# Designing a minibinder for a DUF4180 domain-containing protein

The target is a DUF4180 domain-containing protein from Campylobacterales.

Target sequence: MKELSATDLKFAFEQDIRMALYTLDRYNIEANLALVACDDYDIDKAHLMESVRQSDVIKKVNDHYIAVLFTFVDHIGAGRALEKLVNLYEEFHLKGSLIILKKGETVEEVCDRLLKANHIIHQDPNTKIFNEFEYASTL

Starting binder sequence: NKELEILAAKLKVAIKEYEIGMEAKTGPKAALFPERNPPALIKKLKKALKQVKKDYKEVKRAMKKANQ

Co-folded model of the target and the binder:
Amino acid sequence: MKELSATDLKFAFEQDIRMALYTLDRYNIEANLALVACDDYDIDKAHLMESVRQSDVIKKVNDHYIAVLFTFVDHIGAGRALEKLVNLYEEFHLKGSLIILKKGETVEEVCDRLLKANHIIHQDPNTKIFNEFEYASTL
Amino acid sequence: NKELEILAAKLKVAIKEYEIGMEAKTGPKAALFPERNPPALIKKLKKALKQVKKDYKEVKRAMKKANQ
Repeated sequence: MKELSATDLKFAFEQDIRMALYTLDRYNIEANLALVACDDYDIDKAHLMESVRQSDVIKKVNDHYIAVLFTFVDHIGAGRALEKLVNLYEEFHLKGSLIILKKGETVEEVCDRLLKANHIIHQDPNTKIFNEFEYASTL
Repeated sequence: NKELEILAAKLKVAIKEYEIGMEAKTGPKAALFPERNPPALIKKLKKALKQVKKDYKEVKRAMKKANQ
């Protein structure tokens, strides 16, 4: 597993996460945050831009991680979007982690949950996608 | 005051984001992501956009009153 810190996530995404939490808390609009890992290669967000919409926020966190904020979509739709992205680039052996933002969370709590999800997906070499909601259901 | 200015800035950003999101649902790339545009979600987003715009107007009126 390539190194990733909460500081790296916050540097890239703090304001986007704050805005998503605000619109969730105030207007009940769901937001889903994904982390895409490529341990074997440097990834370039330009490869992934064709798999996201204008309303999505995609930012490179470091050489091996890109974060995607899926707005204006429910959790099921975000999960399918992440699946499509990971499967489209099978040669990069991507792993994806997906969380749903919760009302009342801080940016720090969101980043911590995403890092935990990323750690979990890296413990299982046969699983490409971790969806926090589905994982909690199987425990 | 400063709290009203912060809120107005947040609402202005939210309006822009919602308008971009609504345009993405009607443009040529919408067909690439059909799972992300169910009719019920589109209806919910239209309602939310109206409320965000209403809230923005109310904050702007409150800012005018505070400056009097």

Nothing here is measured in the lab: structures and binding effects alike are computational predictions.

Candidate 1. The binder's aspartate 55 goes to tyrosine, with a predicted effect that is unfavorable for binding. The mutation replaces a small acid on helix 2 with a large ring. Neither version can be placed reliably on the target, so contacts cannot explain the decline. The starting design remains the current lead.

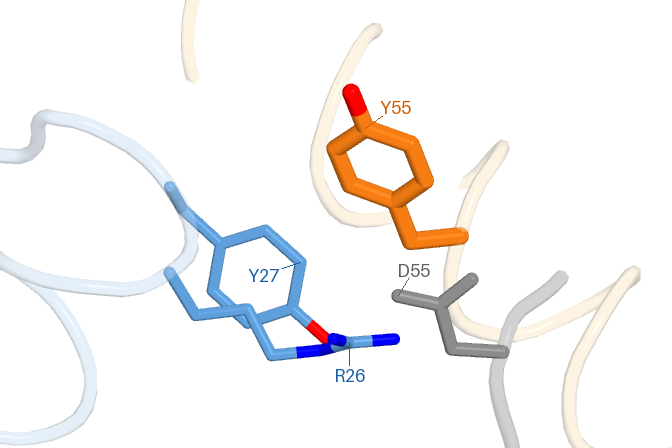
Aspartate 55 to tyrosine, with the old side chain in gray, the new one in orange, and target residues Arg26 and Tyr27 in blue. Here and below, any dashes link polar atoms that lie close in one sampled model; the discussion ignores those that don't recur across predictions.

Candidate 2. Binding-wise, the arginine 36 to histidine variant is predicted to be about unchanged. This binder loop position trades a long, positive side chain for a compact, mostly neutral ring. The binder's placement stays uncertain, and the mutation is not kept.

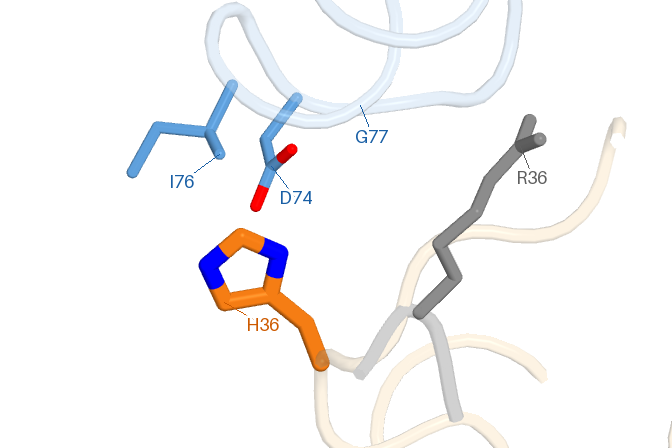
Arginine 36 to histidine near target Asp74, Ile76 and Gly77, with the old binder overlaid on the new pose.

Candidate 3. Arginine 36 to tryptophan, within the same loop, has a roughly neutral influence on computed binding. The larger ring does no more than histidine to settle the binder on the target, and Arg36 stays.

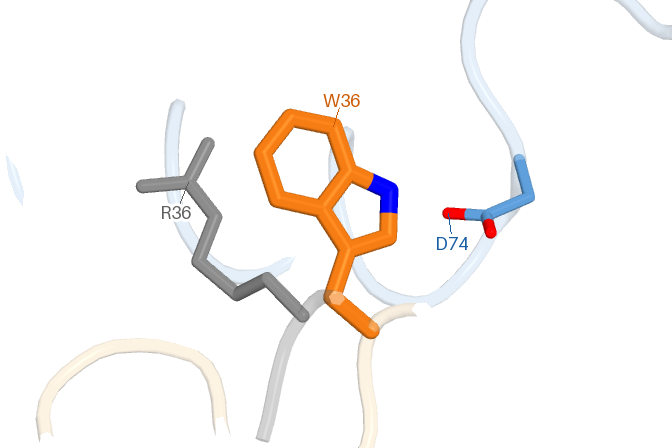
Arginine 36 to tryptophan near target Asp74, with the old binder overlaid on the new pose.

Candidate 4. Under leucine 7 to phenylalanine, the interface is expected to become neither much stronger nor much weaker. Extra nonpolar bulk early in binder helix 1 still yields no trustworthy arrangement, so the current lead stands.

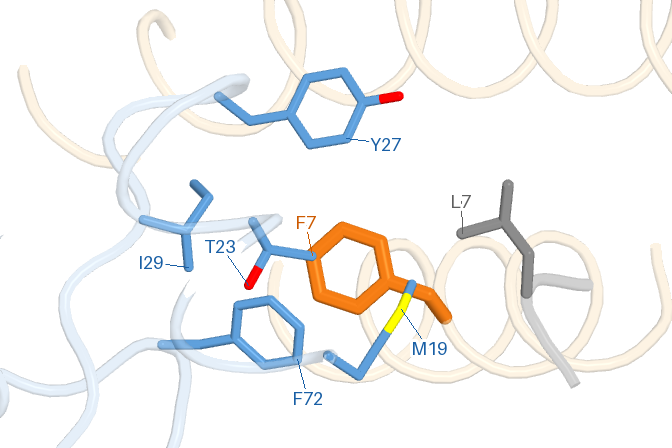
Leucine 7 to phenylalanine near target Met19, Thr23, Tyr27, Ile29 and Phe72, with the old binder overlaid on the new pose.

Candidate 5. With leucine 11 to lysine and phenylalanine 33 to asparagine, the binder is predicted to associate less readily than the current lead. Both mutations remove hydrophobic surface, which may matter, but there are no dependable contacts to test that idea. Both are dropped.

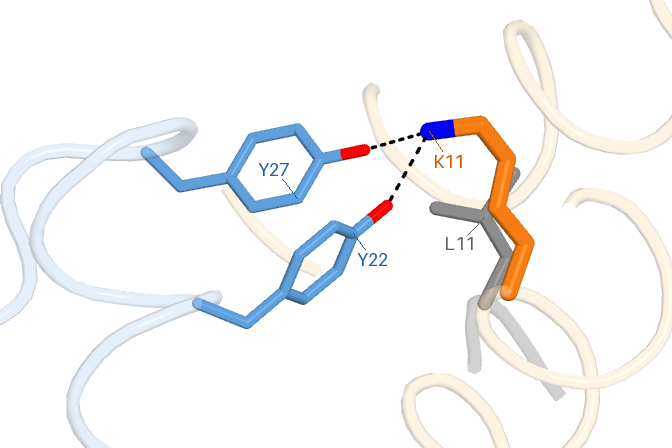
Leucine 11 to lysine, shown with target Tyr22 and Tyr27.

Candidate 6. Valine 13 to isoleucine comes with leucine 32 to tyrosine, and the computed effect is about neutral for binding. Both side chains grow, one on binder helix 1 and one in the loop, yet the complex remains poorly defined. Neither is kept.

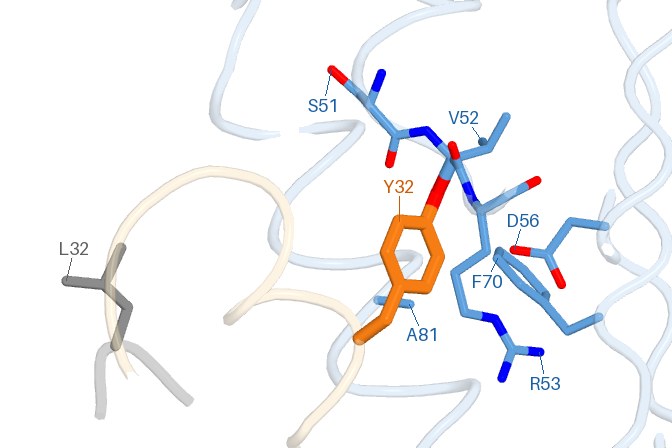
Leucine 32 to tyrosine near target Val52, Arg53, Asp56 and Phe70, with the old binder overlaid on the new pose.

Candidate 7. Binding-wise, the tyrosine 18 to phenylalanine variant is predicted to be greatly improved. The binder now takes a well-defined position, with Phe18 on helix 1 nestled among target Thr23, Tyr27, Ile29 and Phe72. The only chemical difference is a missing hydroxyl. Burying a hydroxyl without a hydrogen-bond partner is costly, so this largely nonpolar patch probably prefers the bare ring. This becomes the current lead.

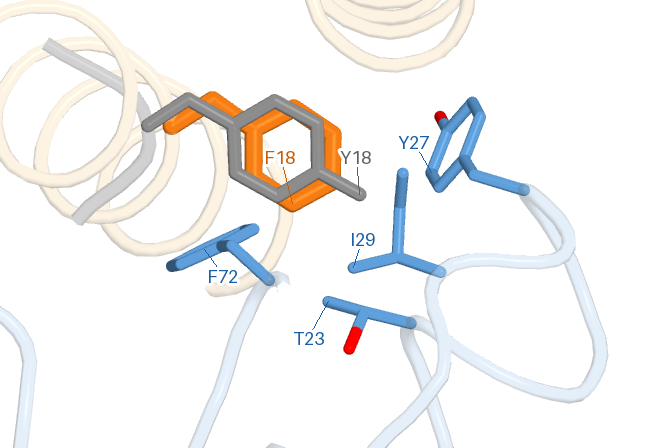
Tyrosine 18 to phenylalanine among target Thr23, Tyr27, Ile29 and Phe72.

Candidate 8. Glutamate 35 to tyrosine and glutamine 51 to phenylalanine, both within the binding region, together disfavor predicted binding. In the current lead, binder Glu35 rests against target Arg80 and binder Gln51 against target Tyr27. With the two rings in place, the binder's position becomes uncertain. Losing an acid beside an arginine could contribute, as could crowding. The pair is discarded.

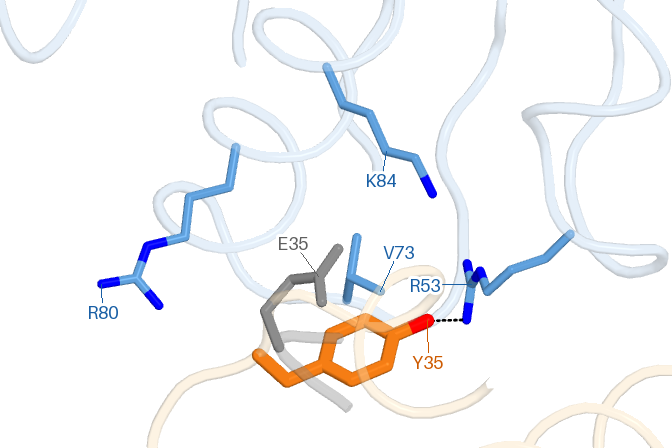
Glutamate 35 to tyrosine, shown with target Arg53, Val73, Arg80 and Lys84.

Candidate 9. Under leucine 7 to asparagine and phenylalanine 18 to asparagine, the modelled interface becomes far weaker. Beforehand, binder Leu7 only grazes target Tyr22, while binder Phe18 fills the patch around target Ile29 and Phe72. Afterward, no reliable binding arrangement remains. A small polar amide in place of the ring is the likelier cause, although the mutations are not tested separately. Neither carries forward.

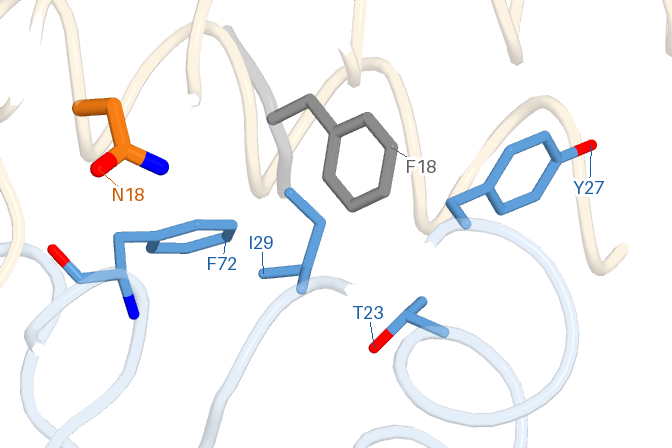
Phenylalanine 18 to asparagine near target Thr23, Tyr27, Ile29 and Phe72, with the variant overlaid on the earlier pose.

Candidate 10. The leucine 41 to alanine variant is predicted to associate far less readily than the current lead. Leu41, on binder helix 2, lies against target Val73 and Asp74, and trimming it to a methyl group leaves the binder without a settled position. This suggests that the current lead has little packing to spare. The variant is set aside.

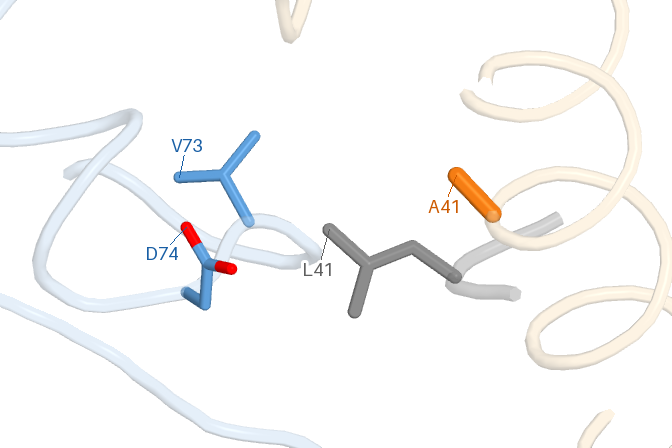
Leucine 41 to alanine beside target Val73 and Asp74.

Candidate 11. Alanine 14 to glycine plus alanine 48 to valine has an unfavorable effect on computed binding. Binder position 14 trades faint contacts with target Met19 and Thr23 for faint ones with Ser55 and Phe72, while binder Val48 reaches target Tyr27 as well as Ile29. The binder shifts: its Leu4 and Leu7 gain contacts, but its Lys10 and Val13 come off target Met19. Glycine's flexibility or valine's bulk could be responsible. Both alanines stay.

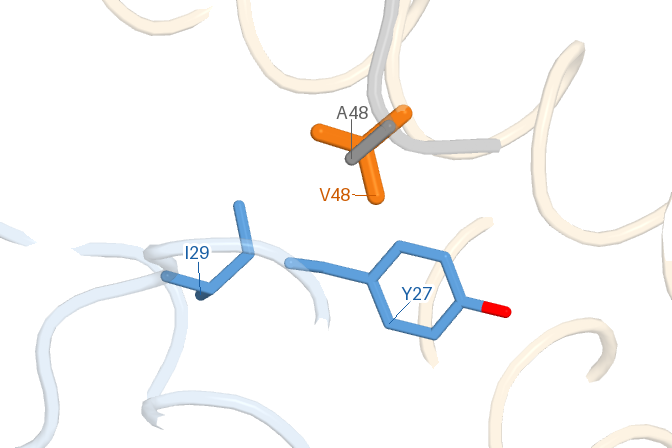
Alanine 48 to valine beside target Tyr27 and Ile29.

Candidate 12. Binding-wise, the variant with lysine 10 to tyrosine and leucine 32 to phenylalanine is predicted to be impaired. Binder position 10 keeps target Tyr22 but loses Met19. Binder Phe32 leans on target Lys84 and makes a backbone hydrogen bond to it, where leucine hardly reaches. Meanwhile, binder Lys25 loses its hydrogen bond and packing with target Phe72. The losses apparently outweigh the gains, and the current lead stands.

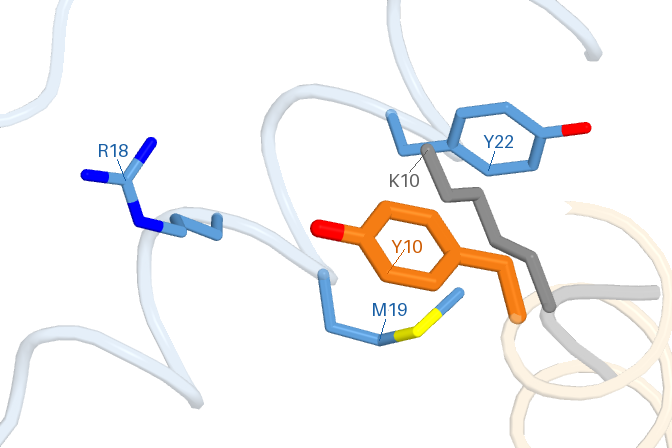
Lysine 10 to tyrosine, shown with target Arg18, Met19 and Tyr22.

Candidate 13. Glutamate 17 to leucine and leucine 41 to alanine, within the binding region, together favor predicted binding. Binder Glu17 only brushes target Met19 and Phe72, whereas Leu17 sits against Met19, a good nonpolar match. Binder Ala41 makes no lasting contact, and binder Asp55 now meets target Tyr27. Since the alanine alone does far worse in candidate 10, Leu17 appears to more than compensate for it. Both mutations enter the current lead.

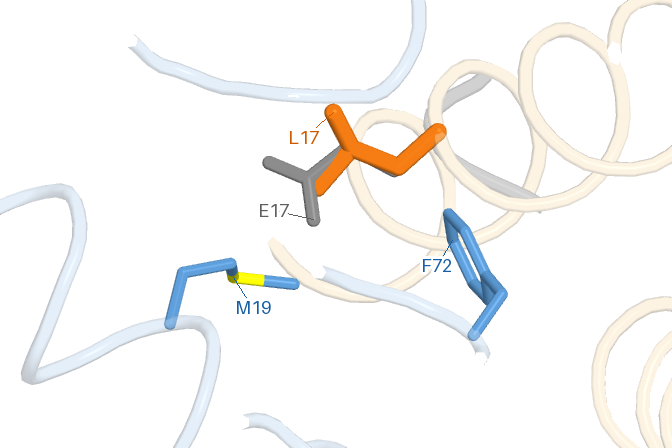
Glutamate 17 to leucine beside target Met19 and Phe72.

Candidate 14. Under leucine 11 to histidine and alanine 24 to isoleucine, the interface is expected to become far weaker. Binder position 11 swaps nonpolar contact with target Tyr22 for hydrogen bonds to Tyr22 and Tyr27. Binder position 24 stays against target Arg53, and binder Glu35 loses its salt bridge to target Lys84. The new hydrogen bonds may not repay the cost of stripping water from histidine, or isoleucine may be too bulky. Neither is kept.

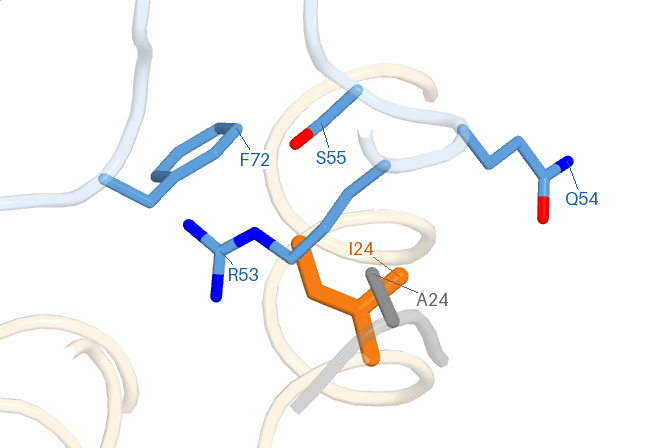
Alanine 24 to isoleucine, shown with target Arg53, Gln54, Ser55 and Phe72.

Candidate 15. With isoleucine 20 to methionine and alanine 24 to tyrosine, the binder is predicted to associate far less readily than the current lead. Binder Ile20 and Ala24 originally fit along the target loop from Arg53 to Ser55, but the variant cannot be placed with confidence. A tyrosine may not fit where a methyl group does, though methionine could share the blame. Both are dropped.

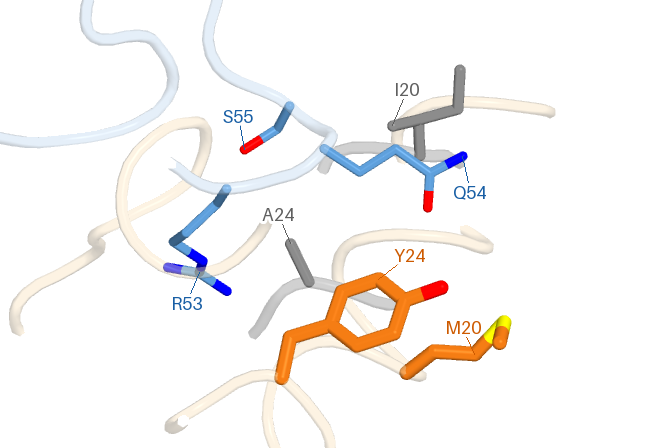
Alanine 24 to tyrosine and isoleucine 20 to methionine near target Arg53, Gln54 and Ser55, with the variant overlaid on the earlier pose.

Candidate 16. Lysine 16 to glutamate joins isoleucine 20 to lysine, and the computed effect is roughly neutral for binding. Binder position 16 has no consistent contact either way, while position 20 keeps target Ser55 and loses Gln54. Binder Asp55 gains a salt bridge with target Arg26, perhaps offsetting that loss. The current lead is retained.

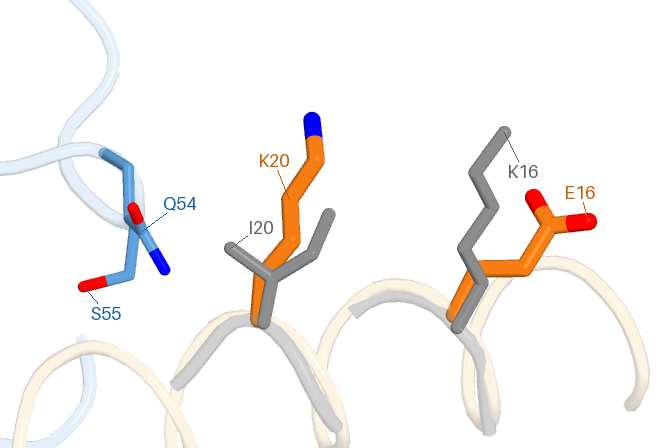
Isoleucine 20 to lysine and lysine 16 to glutamate, shown with target Gln54 and Ser55.

Candidate 17. Binding-wise, the leucine 45 to phenylalanine variant is predicted to be impaired. Either side chain on binder helix 2 contacts target Phe72, so local contacts do not explain the result. Binder Glu35 does lose its salt bridge to target Lys84, hinting that the larger ring disturbs the fit elsewhere. Leu45 stays.

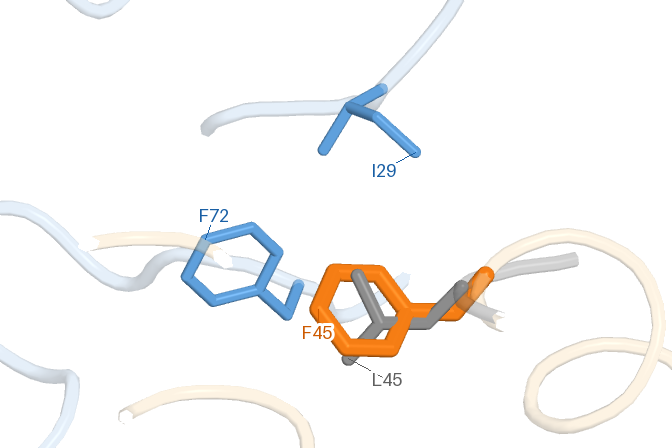
Leucine 45 to phenylalanine beside target Ile29 and Phe72.

Candidate 18. Leucine 7 to aspartate and lysine 25 to methionine, both on binder helix 1, together favor predicted binding. Where Leu7 merely skims target Tyr22, Asp7 forms a salt bridge with target Arg26. Binder Met25 gives up lysine's hydrogen bond to the backbone of target Phe72 and makes only light contacts, but it removes a positive charge beside target Arg53. Elsewhere, binder Arg36 gains a backbone hydrogen bond to that arginine, binder Asp55 pairs with target Arg26, and binder Leu11 leaves target Tyr22. Better charge matching is a plausible explanation, though neither mutation can be credited alone. Both are kept.

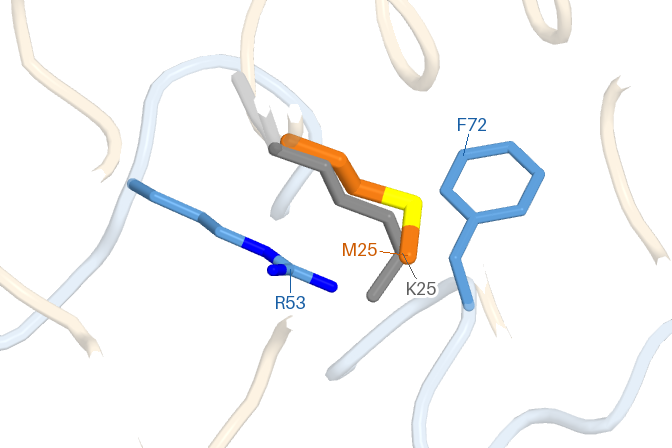
Lysine 25 to methionine beside target Arg53 and Phe72.

Candidate 18 is the best design overall, with a confidently modelled interface and far better predicted binding than the start. It carries leucine 7 to aspartate, glutamate 17 to leucine, tyrosine 18 to phenylalanine, lysine 25 to methionine and leucine 41 to alanine.

Final binder sequence: NKELEIDAAKLKVAIKLFEIGMEAMTGPKAALFPERNPPAAIKKLKKALKQVKKDYKEVKRAMKKANQ

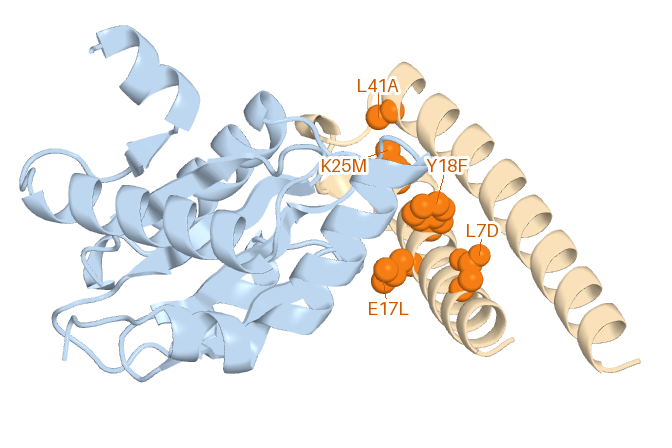
The final complex, with the target in pale blue, the binder in pale orange, and side chains that differ from the start as orange spheres.

What the predictions favor most clearly is a nonpolar center. Binder position 18 calls for a plain phenylalanine ring against target Thr23, Tyr27, Ile29 and Phe72, and position 17 for a hydrophobic side chain such as leucine on target Met19. Around them, binder Val13 also meets target Met19, binder Leu45 and Ala48 cover target Phe72 and Ile29, and binder Leu11, Gln51 and Val52 surround target Tyr27.

At the edges, the predictions favor complementary charge: acids at binder positions 7 and 55 for target Arg26, and probably an uncharged residue at binder position 25 near target Arg53. Binder Ile20, Ala24, Phe33 and Asn37 line the target loop around that arginine. Binder Arg36 sits close to it despite the like charge, perhaps helped by a salt bridge to target Asp56.

The predictions argue against polar groups at binder position 18, a larger ring at 45, and shortening Leu41 without the support of Leu17. More tentatively, since these come from paired mutations, they discourage bulk at binder position 24 and polar residues at 11.